The target is 6-carboxy-5,6,7,8-tetrahydropterin synthase from Armatimonadota.

Target sequence: MFEIRVEKTIACAHRLFDYNGPCEELHGHNYRIEVAYAGTELDRFGMLIDFTDVKRVFNGVLETLDHKYLNDLPAFKDLSPSAENIAKHVYDELKRETFERGTLVSVSVWETPTQVAVYRE

Starting antibody Fv: VH: EVQLVESGGGLVRPGRSLRLSCTVSGFTISKYLISWVRQAPGKGLEWISFIDDKPGEDTKEYAASVKGRFTISRDDSKNIAYLQMNSLKTEDTAVYYCTREGYELDPNLELWLTVVWGQGTTVTVSS VL: DIQMTQSPSSLSASVGDRVTITCRTSQDVDELLAWYQQKPGKAPKLLIFDAKYLQTGVPSRFSGSGSGTVFTLTISSLQPEDFAAYYCQQSYGGPWTFGQGTRLEIK

A model of the two together, with the target as the first chain:
Amino acid sequence: MFEIRVEKTIACAHRLFDYNGPCEELHGHNYRIEVAYAGTELDRFGMLIDFTDVKRVFNGVLETLDHKYLNDLPAFKDLSPSAENIAKHVYDELKRETFERGTLVSVSVWETPTQVAVYRE
Amino acid sequence: EVQLVESGGGLVRPGRSLRLSCTVSGFTISKYLISWVRQAPGKGLEWISFIDDKPGEDTKEYAASVKGRFTISRDDSKNIAYLQMNSLKTEDTAVYYCTREGYELDPNLELWLTVVWGQGTTVTVSS
Amino acid sequence: DIQMTQSPSSLSASVGDRVTITCRTSQDVDELLAWYQQKPGKAPKLLIFDAKYLQTGVPSRFSGSGSGTVFTLTISSLQPEDFAAYYCQQSYGGPWTFGQGTRLEIK
């Protein structure tokens, strides 16, 4: 079983709301996001998936979040844009694309250099 | 308007300590990353340290040249950040700048990075 | 540590010239690269953040491009106030690092 990973950092802003409180202050920061694909078969050049193809699909999804206020996006209208919900959203969008030899495994979103939320099925 | 003022610089002998302060006026520092950057006379910029707005060990970072000797800290209730400089060396002689940075949303909902620099405070380490 | 190399280290140019400064990194820094301008006796001023985004109040003659390990700052038509030192900075990995600087002088 082979696994490949690609990462990209994006900048997002969001507000966190409590149940009965006023709006929280705006929070903008960088998110490091990583996608993983796995499979058992390599092509004749020894690649599971060309990294260029993975980057194209991954960056296309992340473009919809990068430098955005997440609370205004349709995906987060009824969901808090937590690291967990961002990871699931990115996973669900990436799942719409398939590769011949590799299967989507997980999406990881780092809150801090040492704290990560991971979504997998 | 946000302004940063560094203080605590001066002349000090090698092996001694100084504490620099970075005072922010206008608004709070509570959602911003604070950095220290220094510039030796006639030299380029050298990043020294940052402290993020989040609690915990992983919210600080140091340049190798100062790690173990310098400590960054913040007191958000006072809008002040500090750089404690211990075991000072002659090569620590520089102008020290503090910076405040973070992403903000403008009224048109465009995300942009804000970075504010202080004017600097001079530290001279000499026998 | 991530090493940052700027080229050229210095250059002379005339008002109206197009100027390009290159920053090369020792490892992939994604798009987490900033460009700063510094005039003598002044604190640095942010020009470009995240490789290509122009800071508020910076003239549109400045632009940035690149990703990964090679980045450029371009001034499309040099003005008298643009003679200064220029620095790239990565914020991808700690410790953060600056390039050694590029001095832009009037010809």

All structures and binding effects here are computed predictions; none has been measured.

VH K31->Q with VH L109->K (each chain numbered sequentially) — predicted call: better. In CDR-H1, the lysine only grazes target E25 and L26, whereas glutamine rests against target P22, E25 and H27, hydrogen bonding to H27 and the P22 backbone. In CDR-H3, the new lysine turns a marginal contact with target D72 into a salt bridge. Either polar pairing could explain the gain, and both mutations enter the template, the best design so far.

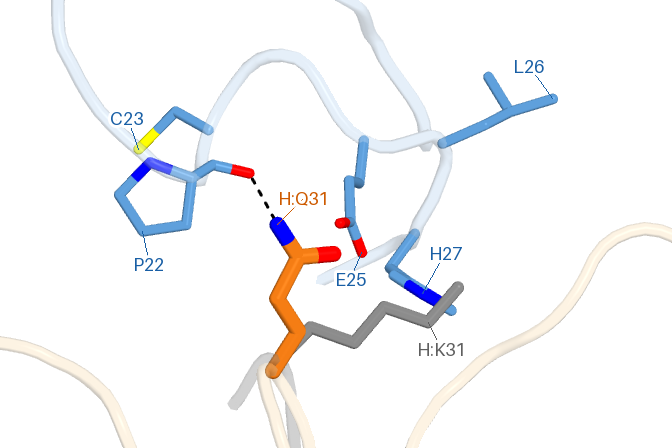
VH K31->Q, with the old side chain gray, the new one orange and target P22, E25, L26 and H27 blue. Throughout, dashed lines are the polar contacts of just the one model drawn; a bond that most other predictions lack is treated as absent in the text.

Summary line: VH Y103->N with VL E31->M, D50->N and Y92->H. Predicted direction of binding: sharply downward. In the template, VH Y103 of CDR-H3 lies against target A11, G28 and N30, VL E31 pairs with target K8, and VL D50 and Y92 hydrogen bond to target H67 and E7, respectively. The variant cannot be placed reliably on the target, so its contacts are unknown. The template stays.

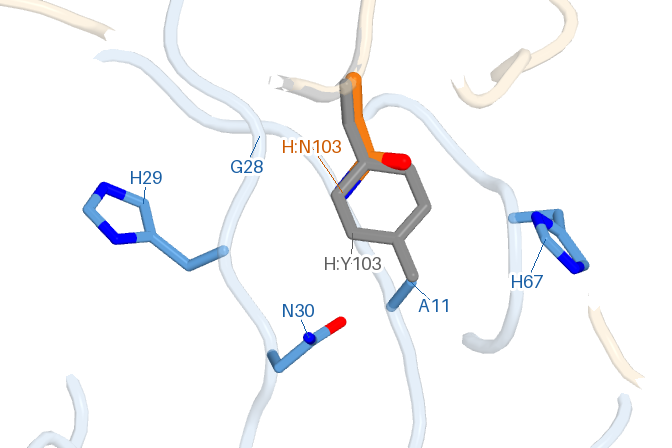
VH Y103->N near target A11, G28, N30 and H67.

Judged against the template, VH Q31->D with VH Y103->W confers diminished predicted binding. Aspartate gives up the glutamine's hydrogen bonds and puts a negative charge beside target E25. Tryptophan still covers target A11 and G28 and reaches H67, but here lacks the tyrosine's hydrogen bonds to G28 and N30. Repulsion is a plausible cost, although the two effects cannot be separated. Neither mutation is kept.

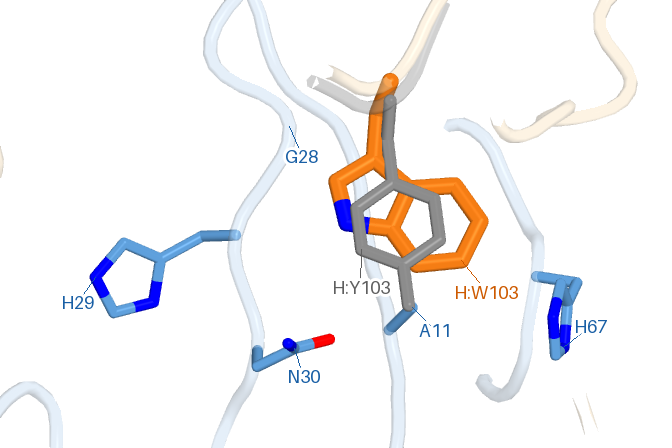
VH Y103->W near target A11, G28, N30 and H67.

As far as predicted binding goes, VH L111->D with VL D30->R is strongly detrimental. The CDR-H3 leucine nestles among target A11, C12, A13, H67 and K68, and the CDR-L1 aspartate forms a salt bridge with target K8. No dependable complex emerges for the variant. Burying a carboxylate and facing a lysine with arginine are both likely penalties, and the template is unchanged.

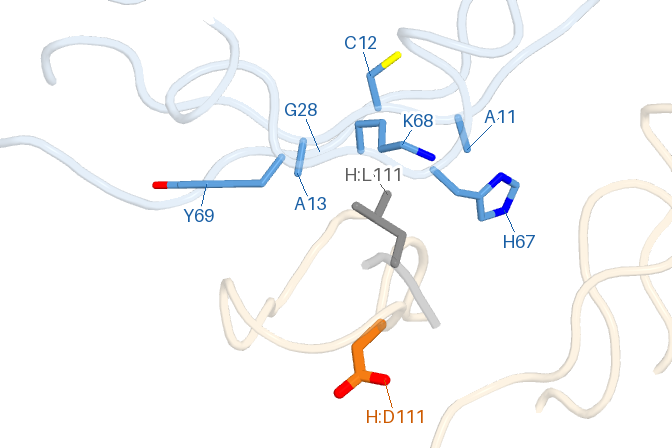
VH L111->D among target A11, C12, A13, H67 and K68.

VH P55->R with VH Y103->W — predicted call: better. The CDR-H2 proline has no lasting contact, while arginine hydrogen bonds to target H29, Y31 and the E111 backbone and pairs with the E111 carboxylate. This time tryptophan preserves the hydrogen bonds to target G28 and N30, and its larger ring reaches H29 and H67. Nearby, VH E57 engages target T112 and P113, although VL loses its contacts with target T9. Both mutations join the template. Tryptophan has now been in a losing and a winning pair, so the accompanying mutation appears to matter.

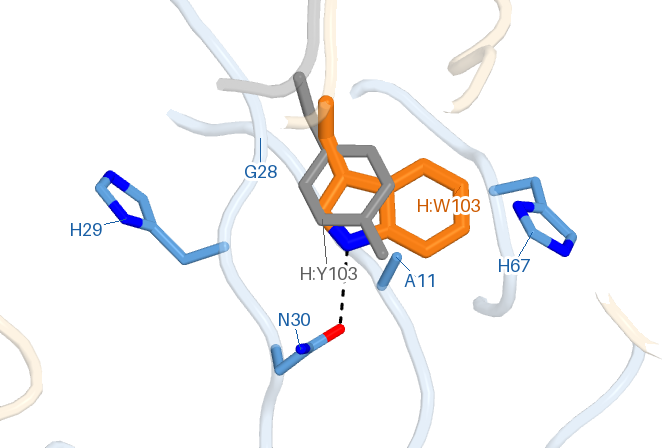
VH Y103->W near target A11, G28, H29, N30 and H67.

Summary line: VH W103->K with VL D50->T. Predicted direction of binding: steeply downward. Lysine retains the hydrogen bonds to target G28 and N30 but loses the ring's contacts with H29 and H67. In CDR-L2, threonine drops the hydrogen bond to target H67, and salt bridges from VL D28 and E31 to target K55 and K8 also disappear. Loosening target H67 from two sides may explain the loss. The template stands.

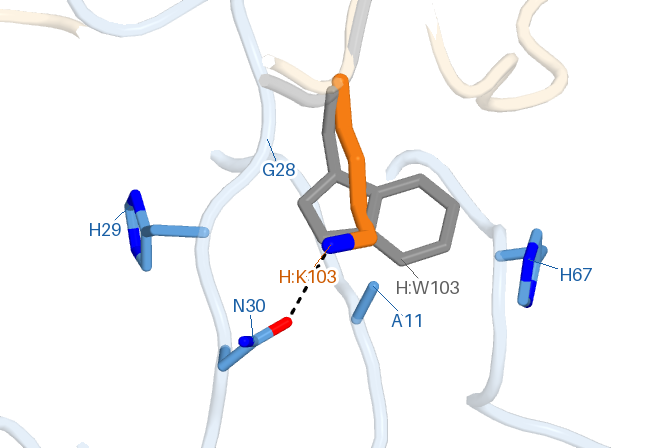
VH W103->K near target G28, H29, N30 and H67.

Judged against the template, VH W103->T with VL F49->S confers greatly diminished predicted binding. Of the tryptophan's target partners, threonine holds only G28. The framework serine loses a faint contact with target H67, and VH R55 no longer hydrogen bonds to target Y31. VL D50 does settle against target H67, but threonine is probably too small to span the patch the ring covers. The variant is dropped.

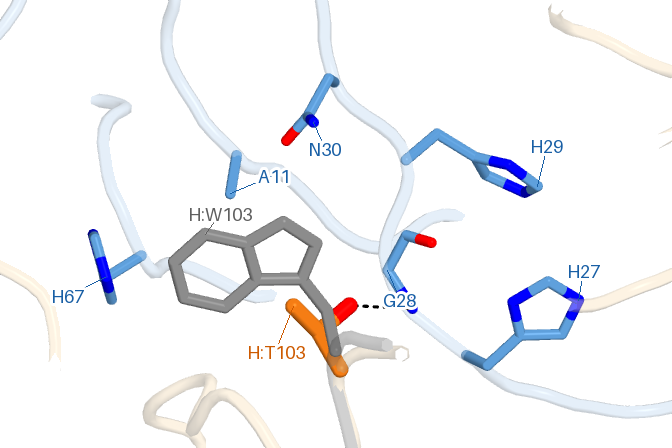
VH W103->T near target A11, G28, H29 and H67.

For predicted binding, VH G56->E with VH L105->N is strongly detrimental. Glutamate replaces the glycine's slight contact with target P113 with a hydrogen bond to H29. In CDR-H3, leucine lies against target A13, L26 and Y69, while asparagine keeps only Y69, adding a hydrogen bond to it. VH W103 also loses its backbone bond to target G28 and its contact with H29. The new polar bonds seem a poor exchange for hydrophobic packing, and the template stays.

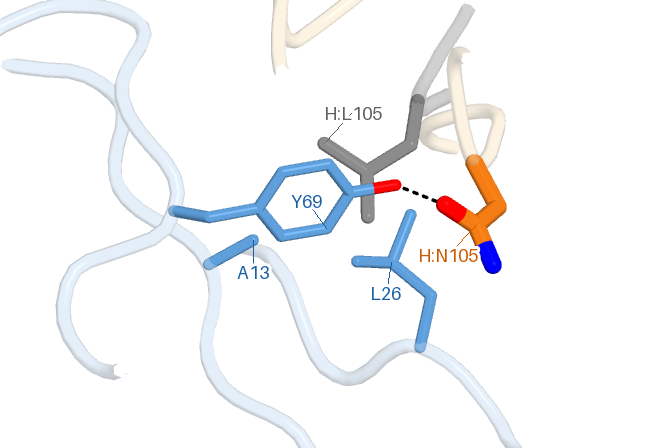
VH L105->N beside target A13, L26 and Y69.

VH Q31->D with VH E57->G — predicted call: worse. Aspartate again sets a like charge near target E25, where glutamine now donates a hydrogen bond. Glycine strips away the CDR-H2 side chain that holds target T112, P113 and T114, and VH R55 loses its hydrogen bond to target H29 and salt bridge to E111. Fresh packing by VH Y32 and T59 apparently does not compensate. Neither mutation is retained.

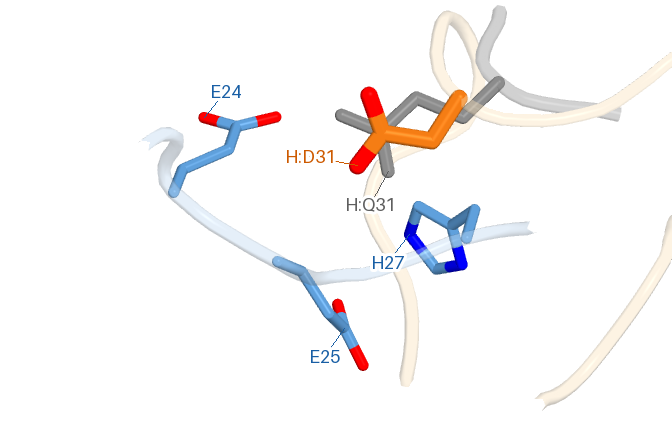
VH Q31->D beside target E24, E25 and H27.

Summary line: VH G56->P with VH L105->R. Predicted direction of binding: sharply downward. Arginine keeps target Y69 and gains a salt bridge to D72, but abandons A13 and L26. Proline, like glycine, hardly meets the target. The binder shifts, gaining contacts with target K68 and T9 while VH R55 loses its hydrogen bonds to target H29 and Y31. Lost hydrophobic packing or a constrained CDR-H2 backbone could be responsible. The template is unchanged.

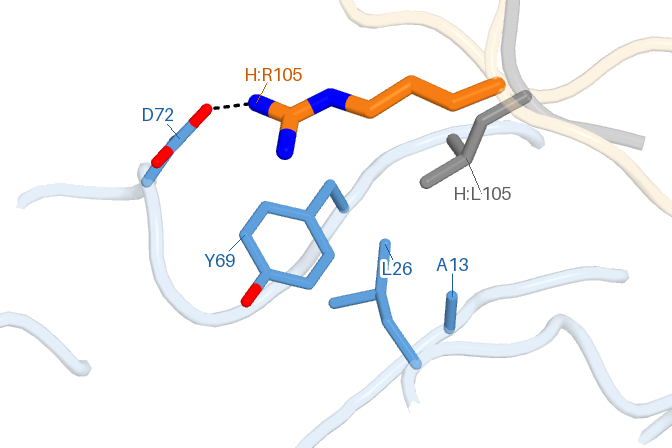
VH L105->R beside target A13, L26, Y69 and D72.

Judged against the template, VH G56->E with VH W103->H confers diminished predicted binding. Glutamate only brushes target N30 and P113, adding little over glycine. Histidine keeps target A11 and G28, including the backbone bond, but loses H29, H67 and the hydrogen bond to N30. The smaller ring seems to fill the site only partly, and the variant is set aside.

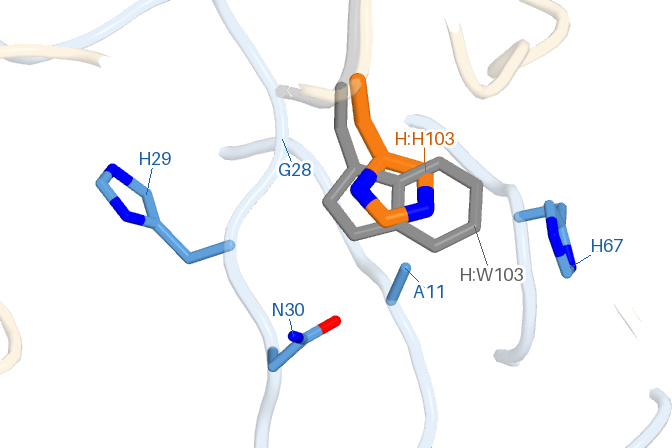
VH W103->H near target A11, G28, H29, N30 and H67.

As far as predicted binding goes, VH R55->F with VH K109->L is detrimental. Phenylalanine leans on target H27 but cannot reproduce the arginine's polar network with H29, Y31 and E111. Leucine keeps the lysine's contact with target Y69 and forfeits the D72 salt bridge, while VH W103 loses its backbone bond to target G28. Nonpolar side chains appear less suited to one or both sites. The template stays.

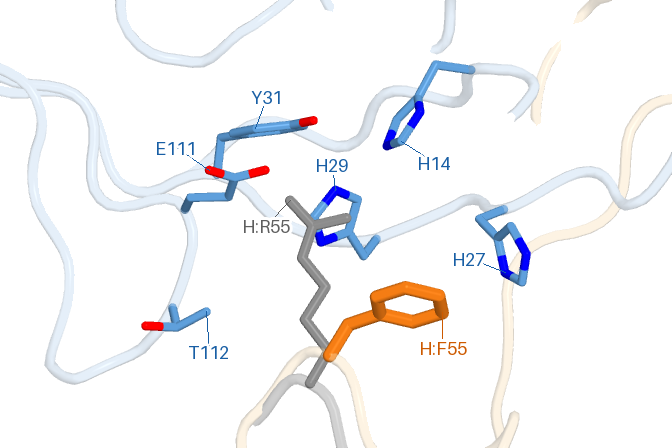
VH R55->F near target H27, H29, Y31 and E111.

VH Q31->V with VL Y92->G — predicted call: about the same. Valine stays against target H27 without the glutamine's hydrogen bonds or contact with E25. The CDR-L3 tyrosine only skims target E7 in this template, so glycine removes little. The glutamine's bonds may be dispensable provided that its replacement brings no negative charge. The template is kept as it is.

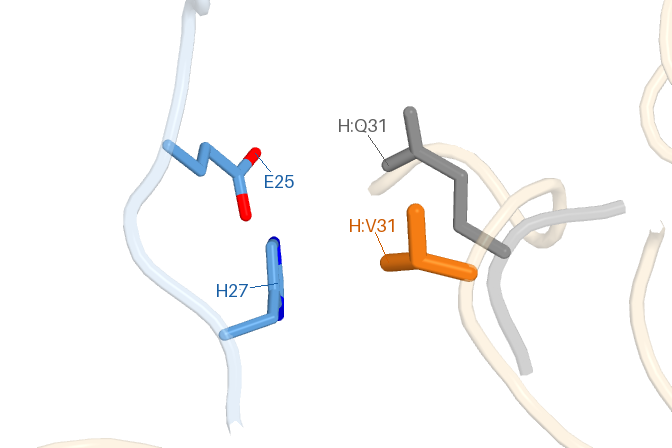
VH Q31->V beside target E25 and H27.

Summary line: VH N108->K, E110->F and T114->K with VL G93->N. Predicted direction of binding: upward. Phenylalanine sits against target H67, which the glutamate scarcely reaches. VH L111 gains a backbone hydrogen bond to the same histidine, while VH R55 loses its salt bridge to target E111. The other three positions make no lasting contact before or after, so contacts cannot explain any part they play. Aromatic packing is a plausible cause, though it is not isolated, and all four mutations enter the template.

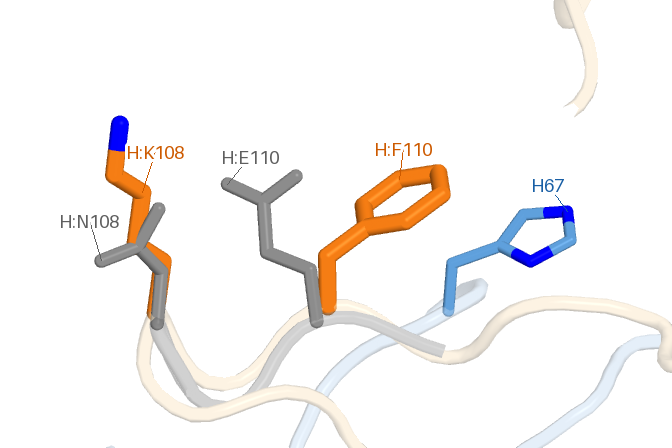
VH E110->F and VH N108->K, shown with target H67.

Judged against the template, the combination of VH F27->R, R55->T, E57->S and W103->N confers greatly diminished predicted binding. VH F27 has no stable target contact, but the other three residues together hold the target around G28 to Y31 and E111 to T114. The variant yields no trustworthy docked structure. Shortening these side chains together probably removes too much of the interface, and the template stands.

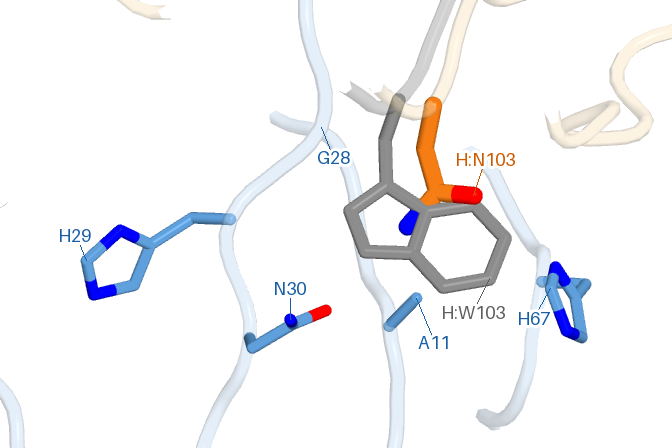
VH W103->N near target A11, G28, H29, N30 and H67.

The best design overall carries VH K31->Q, P55->R, Y103->W, N108->K, L109->K, E110->F and T114->K, plus VL G93->N. It is predicted to bind far better than the start, with moderate confidence in the modelled interface.

Final Fv: VH: EVQLVESGGGLVRPGRSLRLSCTVSGFTISQYLISWVRQAPGKGLEWISFIDDKRGEDTKEYAASVKGRFTISRDDSKNIAYLQMNSLKTEDTAVYYCTREGWELDPKKFLWLKVVWGQGTTVTVSS VL: DIQMTQSPSSLSASVGDRVTITCRTSQDVDELLAWYQQKPGKAPKLLIFDAKYLQTGVPSRFSGSGSGTVFTLTISSLQPEDFAAYYCQQSYNGPWTFGQGTRLEIK

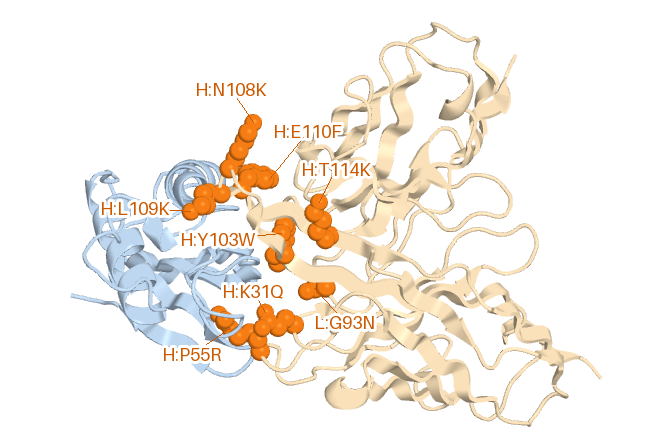
The final complex, with the target pale blue, the binder pale orange and side chains that differ from the start as orange spheres.

The predictions favor an interface built on CDR-H3, although every variant combines mutations, so preferences at single positions are inferences. VH 103 suits a large aromatic spanning target A11, G28, H29 and H67. Leucines suit VH 105, against target L26 and Y69, and VH 111, against target A11 to A13. Target H67 is best surrounded, with aromatics at VH 110, VL 49 and VL 53 and a hydrogen bond from VL D50.

Around this core, the predictions favor matched polar groups: arginine at VH 55 for target H29, Y31 and E111, glutamate at VH 57 for target T112 and T114, lysine at VH 109 for target D72, and acids at VL 28, 30 and 31 for target K55 and K8. VH 31 accepts neutral glutamine or valine. They disfavor an acid beside target E25, a base facing target K8, smaller or nonaromatic residues at VH 103, and polar or charged replacements for the core leucines, even where these add a hydrogen bond or salt bridge.